A nanobody against Gp085, swap by swap

The surface this nanobody covered on Gp085, a protein from Pepyhexavirus, was made of strands, loops and one face of a helix. Nothing was measured at the bench: every structure and binding effect here was a computational prediction.

The target, possibly one domain of the protein: MTDTLYLKEVFVGDTHQFAWLYATNTMNAESTPFPTEDEMITHVVGVFRDELFDENKLVVEATEEQREKLAVEYQKQFGVVDIPVDPPVEDEVPTVEPT

The starting nanobody: QVQLQESGGGLVQPGGSLRLSCAASGDFDSVFLVGWYRQAPGHQRELVAVKRNQDTEFYTESVKGRFTISRDNARKMVYLQMNSLKPEDTAVYYCNAILLVSRGGRLEDYSYWGQGTQVTVSS

The two are predicted to dock like this:
């Protein structure tokens, strides 16, 4: 059974914040809420560096925008240059339907 | 359930060093992540460092190369070694633990905080 990481919005008082939820077959761990998405992304990359880009180890439930942020942040933290960070933009192209 | 108690804060000159300690009691074996956060007056609490059960660690950029997080599972201790301290490191430092909880468990059981310890870097 492959573990799953969810990137989610949470409500803390009057504000929306961001958190990750790590789920195994039987156990969950949830992060302390972060004030911004970028702070959550930074934390995720630091914690899950070894499995973040291996779907056999970890399934990441994220938007394409979030996946691009994860890749850019990974390159920033670990010095891996020349990572293509140009994902397909079809899901992020402005349309009449909000995403 | 985990209780956390920080110690080791104090007043130090710029360029000095301090070692923060965090003593854990309770179910330390269920801890997925340990971490240190800090909060300066007028600022939001910010992440400083985290460490997983494995030798995986992350540092915020402003402390990278100067601070080291470590974990002693046998003694249920978490440490933050702070070297080359700067006035901008002045803050209350908080120990944090995030637990793995059974899927039927309560959400308030995931995250635990210490009371904080003051670090002041001033000449």
């Amino acid at each position: 059974m492959t573990d799953t990481l969810y990137l989610k919005e949470v409500f803390v008082g009057d504000t929306h914040q961001f958190a990750w939820l790590y789920a195994t077959n039987t156990m969950n761990a949830e992060s302390t809420p972060f004030p911004t998405e970028d702070e959550m992304i930074t934390h995720v990359v630091g914690v899950f560096r070894d499995e973040l880009f291996d779907e056999n180890k970890l399934v990441v439930e994220a938007t394409e925008e979030q996946r691009e942020k994860l890749a850019v942040e990974y390159q920033k933290q670990f010095g891996v240059v020349d990572i293509p960070v140009d994902p397909p933009v079809e899901d992020e192209v402005p349309t009449v339907e909000p995403t | 359930q985990v209780q956390l108690q920080e110690s080791g804060g104090g007043l130090v000159q710029p360029g000095g060093s301090l070692r923060l300690s965090c003593a854990a009691s309770g179910d330390f074996d269920s801890v997925f992540l340990v971490g240190w956060y800090r909060q300066a007056p007028g600022h939001q609490r910010e992440l400083v460092a985290v460490k997983r059960n494995q030798d995986t660690e992350f540092y915020t950029e402003s402390v990278k190369g100067r601070f080291t997080i470590s974990r002693d599972n046998a003694r249920k201790m978490v440490y933050l070694q702070m070297n080359s301290l700067k006035p901008e490191d002045t803050a209350v430092y908080y120990c944090n633990a995030i637990l793995l909880v059974s899927r039927g468990g309560r959400l308030e059981d995931y995250s635990y905080w210490g009371q904080g310890t003051q670090v002041t870097v001033s000449s």

Numbering runs sequentially along each chain, without an antibody scheme. At the start, the binder's CDR1 sat on a hydrophobic patch around target Trp20, Tyr22 and Phe48. CDR2 met the stretch from target Thr42 to Glu51, and CDR3 followed Thr24 to Thr32. A script chose the swaps, and each mutant was built on, and compared with, the best design so far.

1. The first mutant combined F58L and L107F. Binder Phe58, in CDR2, had rested on target Thr42, Gly46 and Gln77, while Leu107, in CDR3, grazed Glu30. Under these swaps, predicted binding was far worse. No reliable pose emerged. Leucine may have covered the helix less well than a flat ring, though either swap could have been responsible.

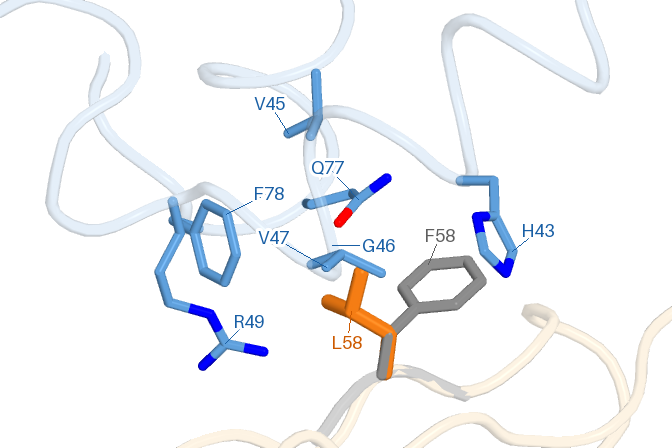
F58L laid onto the earlier pose near target His43, Gly46 and Gln77, with the old side chain gray, the new one orange and target residues blue. These views use one predicted model apiece and draw its polar contacts as dashes; the text counts only contacts that most of the models share.

2. Next came L99K and R103S, both in CDR3. Binder Leu99 had brushed target Asn28 and Ala29; Arg103 had hydrogen-bonded to the backbone of Thr24 and Thr26 and lain against Thr26 and Met27. Here the computed call was that binding went down. Lys99 remained peripheral, and Ser103 kept only the backbone bond to Thr26. The thinner contact with this loop may have been the cost.

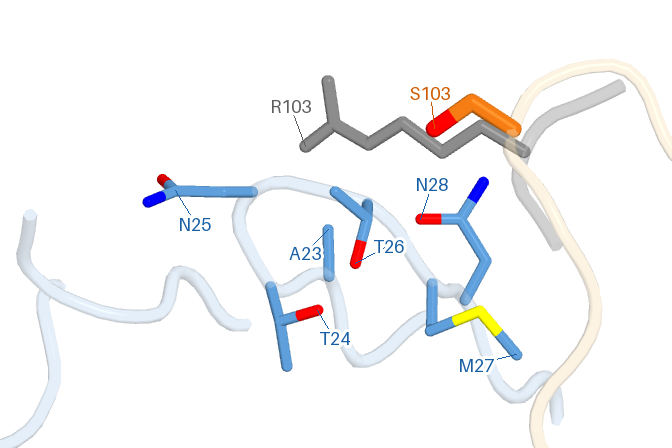
R103S beside target Thr24, Thr26 and Met27.

3. This mutant paired V50S with V101Y. Binder Val50, in CDR2, had hardly reached target His43 and Val47; Val101, in CDR3, had shared a backbone hydrogen bond with Asn28. The model suggested higher affinity than before, and both swaps were carried forward. Ser50 hydrogen-bonded to His43, and Tyr101 kept the backbone bond while packing against Asn28. Binder Phe58 gained His43 but lost Gln77. A small hydroxyl plausibly suited the histidine, but either swap could have supplied the gain.

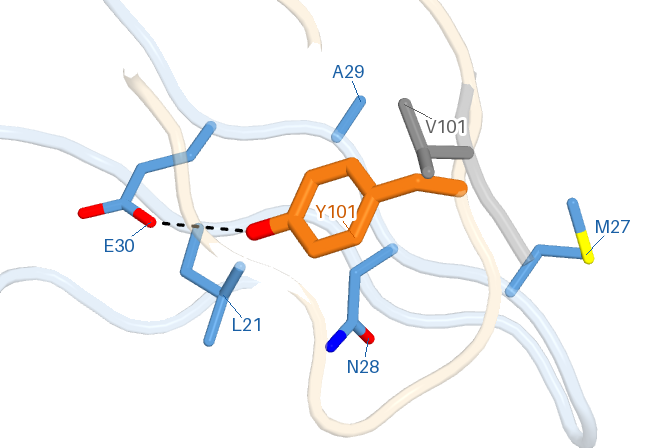
V101Y beside target Asn28, Ala29 and Glu30.

4. Then came F32N and Y101W. Binder Phe32, in CDR1, had nestled among target Trp20, Tyr22, Ala29 and Phe48, and Tyr101 had held Asn28. With these swaps, binding was predicted to be much weaker. The complex could not be placed with confidence. Polar asparagine was probably a poor partner for the aromatic cluster, although tryptophan's bulk may also have mattered.

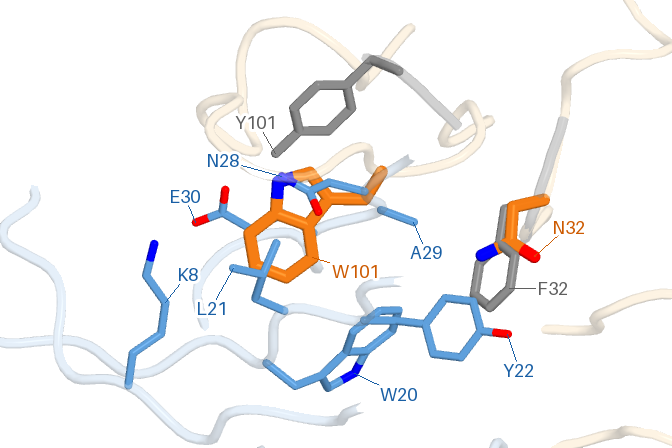
Y101W and F32N laid onto the earlier pose near target Trp20, Tyr22 and Asn28.

5. F32S came with S50F. Binder Phe32 had filled that same aromatic patch, and Ser50 had bonded to target His43. The prediction was that binding fell sharply. There was no dependable pose. Serine would offer the patch little hydrophobic surface, while phenylalanine would remove a hydrogen bond and might crowd the helix.

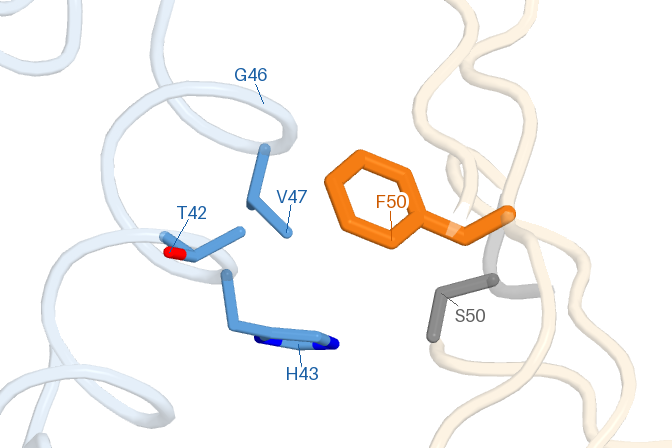
S50F beside target His43, Gly46 and Val47.

6. Next were R52F and L100K. Binder Arg52, in CDR2, had formed a salt bridge with target Glu51, bonded to the Val47 backbone and packed on Val47 and Phe48. Leu100, in CDR3, had touched Met27. The model put affinity far lower than before. It found no convincing arrangement. Phenylalanine could replace neither of arginine's polar interactions, and lysine brought charge to a greasy contact.

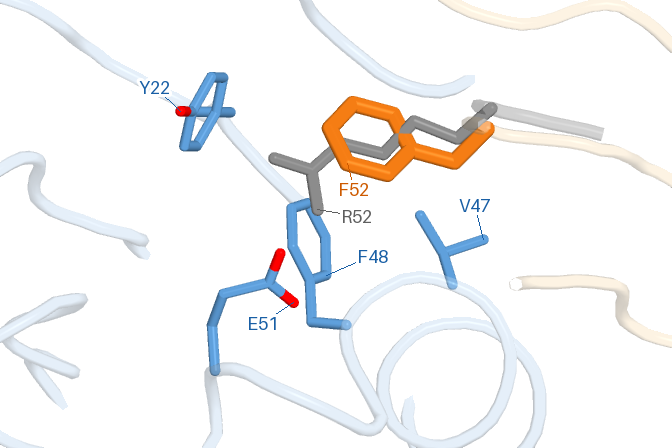
R52F beside target Val47, Phe48 and Glu51.

7. L99K returned, with R103H. Binder Leu99 had skimmed target Asn28 and Ala29, while Arg103 had bonded to the Thr24 and Thr26 backbone and leaned on Thr26 through Asn28. Under this pair, modelled binding was better, and both swaps were kept. His103 preserved those bonds, added others to the Met27 backbone and Asn28, and packed against Asn25 too. With Lys99 hardly touching the target, this richer network seemed the likelier cause.

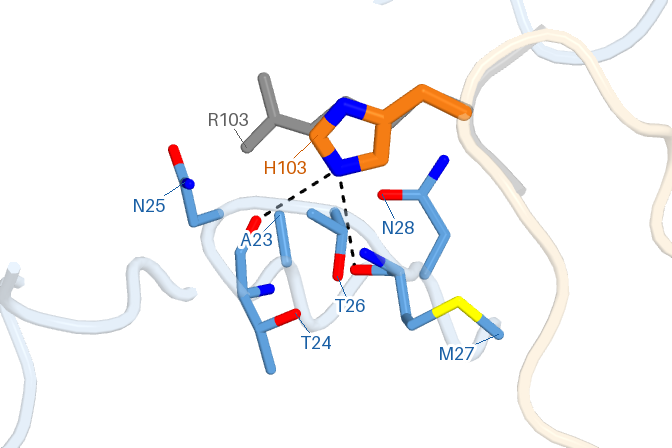
R103H beside the target stretch from Thr24 to Asn28.

8. Y101L and S102D changed neighbours in CDR3. Binder Tyr101 had held target Asn28 and by now also hydrogen-bonded to Glu30; Ser102 had grazed Thr26 and Met27. The computed verdict was that binding dropped. Leu101 retained only the backbone bond, and Asp102 stayed marginal. Losing tyrosine's ring and hydroxyl may have outweighed the extra packing that appeared at binder Leu100 and Tyr110.

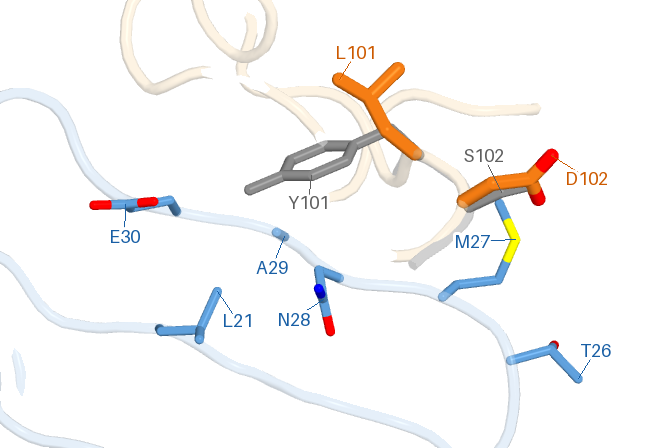
Y101L and S102D beside target Thr26, Met27, Asn28 and Glu30.

9. This mutant carried R52S and Y101H. Binder Arg52 had engaged target Val47, Phe48 and Glu51, and Tyr101 had engaged Asn28 and Glu30. The model suggested a large loss of affinity. No pose was trustworthy. Serine lacked the reach and charge for the salt bridge, a plausible cause, though both Arg52 replacements came with a second swap.

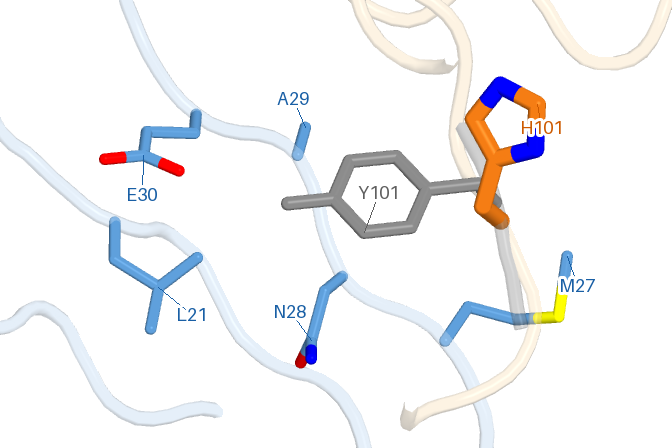
Y101H beside target Asn28, Ala29 and Glu30.

10. S50P was joined by S111R. Binder Ser50 had bonded to target His43, and Ser111, in CDR3, had only brushed Thr32. With this pair, expected binding was far worse. Pro50 packed on His43 and Val47 without the hydrogen bond, and binder Phe58 lost His43. Arg111 gained a bond to the Ser31 backbone, but proline may have disturbed the binder's strand and its fit against the helix.

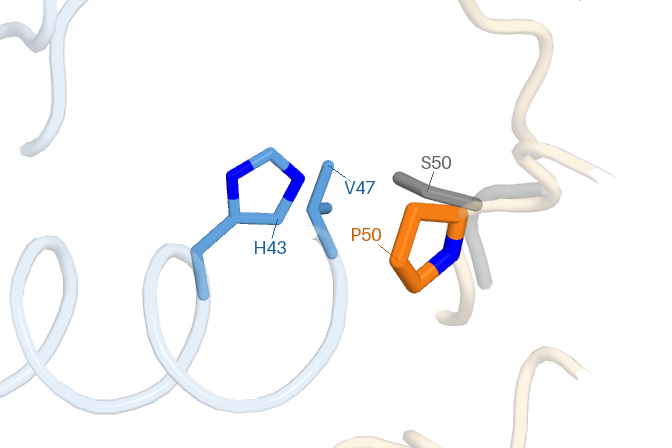
S50P beside target His43 and Val47.

11. Next, S50V accompanied F58G. Binder Ser50 had bonded to target His43, while Phe58 had covered Thr42 and His43. The call from the model was that binding went steeply down. The pose became uncertain. Valine had been tolerated in the starting design, so suspicion fell mainly on stripping away the Phe58 ring.

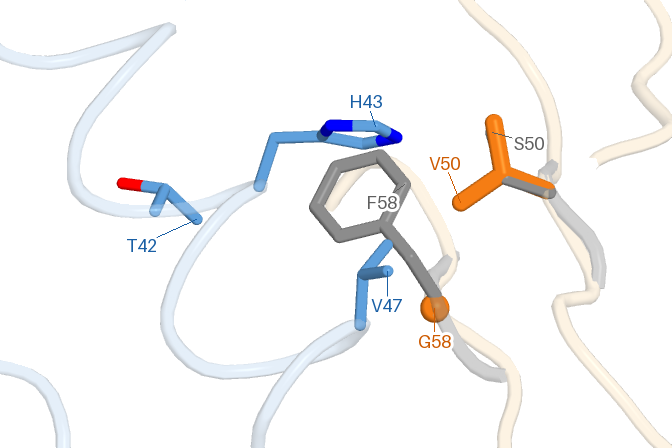
F58G and S50V laid onto the earlier pose near target Thr42, His43 and Val47.

12. Then came L33M and E108L. Binder Leu33, in CDR1, had packed against target Trp20 and Val47; Glu108, in CDR3, had no consistent partner. Predicted affinity ended much lower than before. No firm pose was found, and the earlier contacts did little to explain why, since methionine is also hydrophobic.

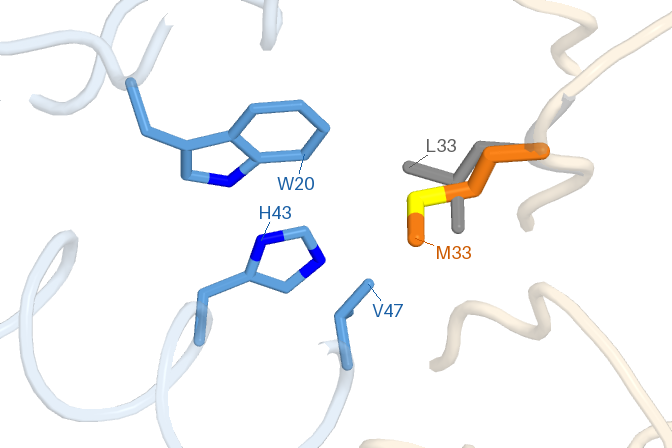
L33M laid onto the earlier pose near target Trp20, His43 and Val47.

13. S50Y was combined with Y101L. Binder Ser50 had bonded to target His43, and Tyr101 to Asn28 and Glu30. Under these swaps, computed binding was far weaker. The model could not settle on a pose. Leu101 had allowed one in mutant 8, which pointed toward tyrosine being too large at position 50.

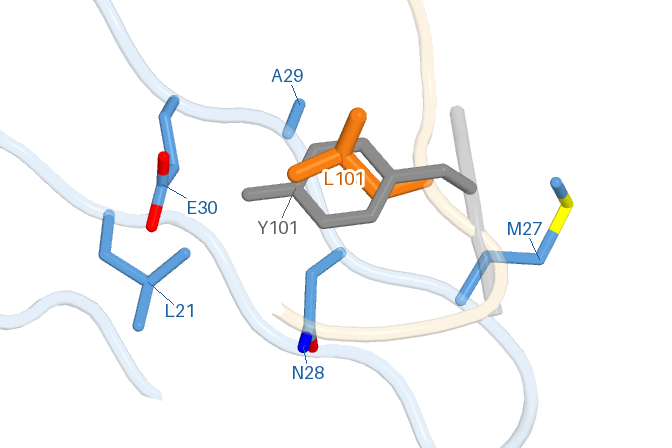
Y101L beside target Asn28, Ala29 and Glu30.

14. S50Y appeared again, with L100Q. Binder Ser50 had met target His43, and Leu100 had rested on Met27. Here the prediction was a severe drop in binding. The placement was unreliable, as with every aromatic tried at position 50. Crowding fitted that pattern, though glutamine could also have weakened the Met27 contact.

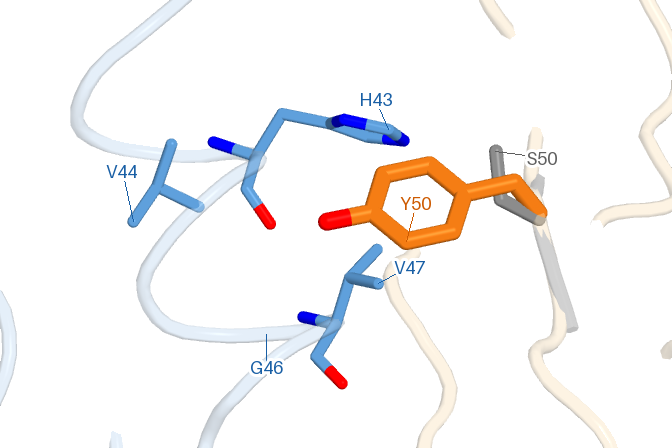
S50Y laid onto the earlier pose near target His43, Gly46 and Val47.

15. This mutant paired Q54D with H103S. Binder Gln54, in CDR2, had made no lasting contact; His103 had gripped target Thr24 through Asn28. The model suggested that affinity rose, and both swaps were carried forward. Ser103 bonded to Asn28 and the backbone of Thr26 and Met27, a fuller network than in mutant 2, so serine's value apparently depended on its surroundings. Asp54 had no steady partner, but nearby binder Thr56 and Glu57 gained contacts with target Arg49, perhaps because CDR2 settled differently.

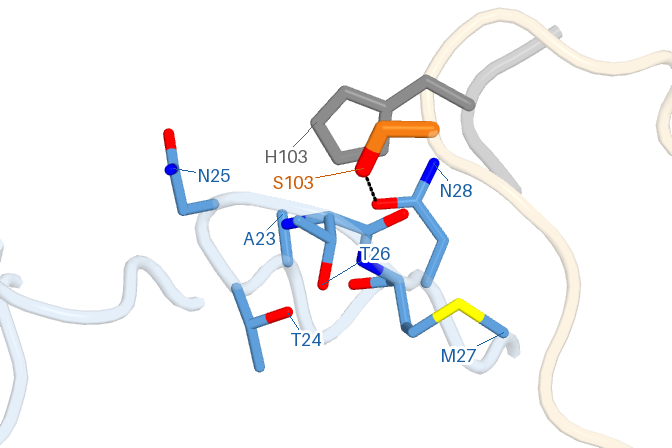
H103S beside target Thr26, Met27 and Asn28.

16. Y101F came with L107R. Binder Tyr101 had bonded to and packed against target Asn28, while Leu107 had no regular contact. With these swaps, predicted binding was much worse. Phe101 kept Asn28 and added Ala29. Arg107 formed a salt bridge with Glu30 but approached the positive Lys8, and binder Asp54 came near the negative Glu51. Repulsion, along with lost CDR2 packing on Val47 and Arg49, may have outweighed the gains.

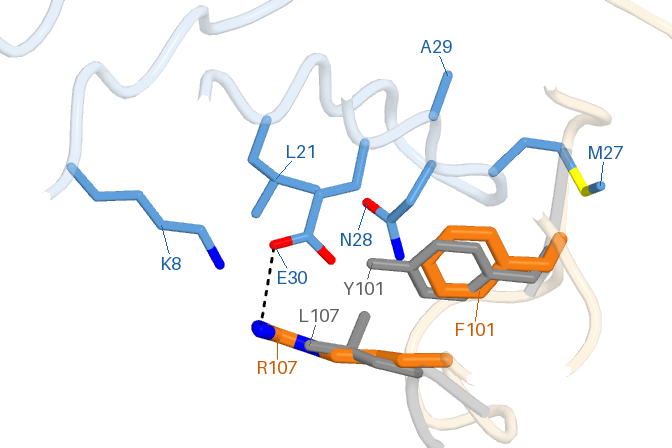
Y101F and L107R beside target Lys8, Asn28 and Glu30.

17. F32M was paired with I98Y. Binder Phe32 had sat among target Trp20, Tyr22, Ala29 and Phe48; Ile98, in CDR3, had lightly touched Ala29, Glu30 and Thr32. The computed call was that binding fell a long way. No credible pose remained. Methionine may have been a poor substitute for the ring, or tyrosine may have lacked room.

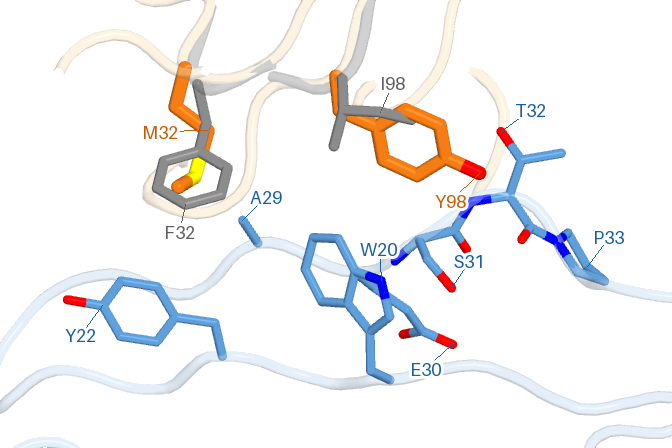
I98Y and F32M laid onto the earlier pose near target Trp20, Tyr22, Ala29 and Thr32.

The best design overall was mutant 15, carrying V50S, Q54D, L99K, V101Y and serine in place of Arg103. Its predicted binding was far better than the start's, and its interface was modelled with confidence.

Its sequence: QVQLQESGGGLVQPGGSLRLSCAASGDFDSVFLVGWYRQAPGHQRELVASKRNDDTEFYTESVKGRFTISRDNARKMVYLQMNSLKPEDTAVYYCNAIKLYSSGGRLEDYSYWGQGTQVTVSS

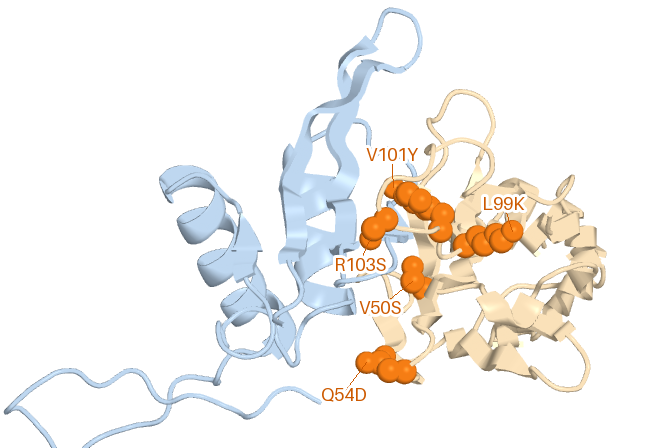
The whole final complex, with the target pale blue, the binder pale orange and side chains that differ from the start as orange spheres.

So what did this target want? Because swaps came in pairs, the preferences remained inferences. The predictions favored a hydrophobic core, with binder Phe32 among target Trp20, Tyr22 and Phe48, and Leu33 against Trp20 and Val47. Along the helix, they favored a small hydroxyl at binder position 50 for His43, an aromatic ring at 58, and arginine at 52 to reach Glu51 and the Val47 backbone. In CDR3, they favored leucine at 100 against target Met27, tyrosine at 101 against Asn28, and histidine or, in the right setting, serine at 103 to hydrogen-bond along Thr26 to Asn28. They argued against replacing binder Phe32, Arg52 or Phe58, putting aromatics or proline at 50, and bringing positive charge near target Lys8.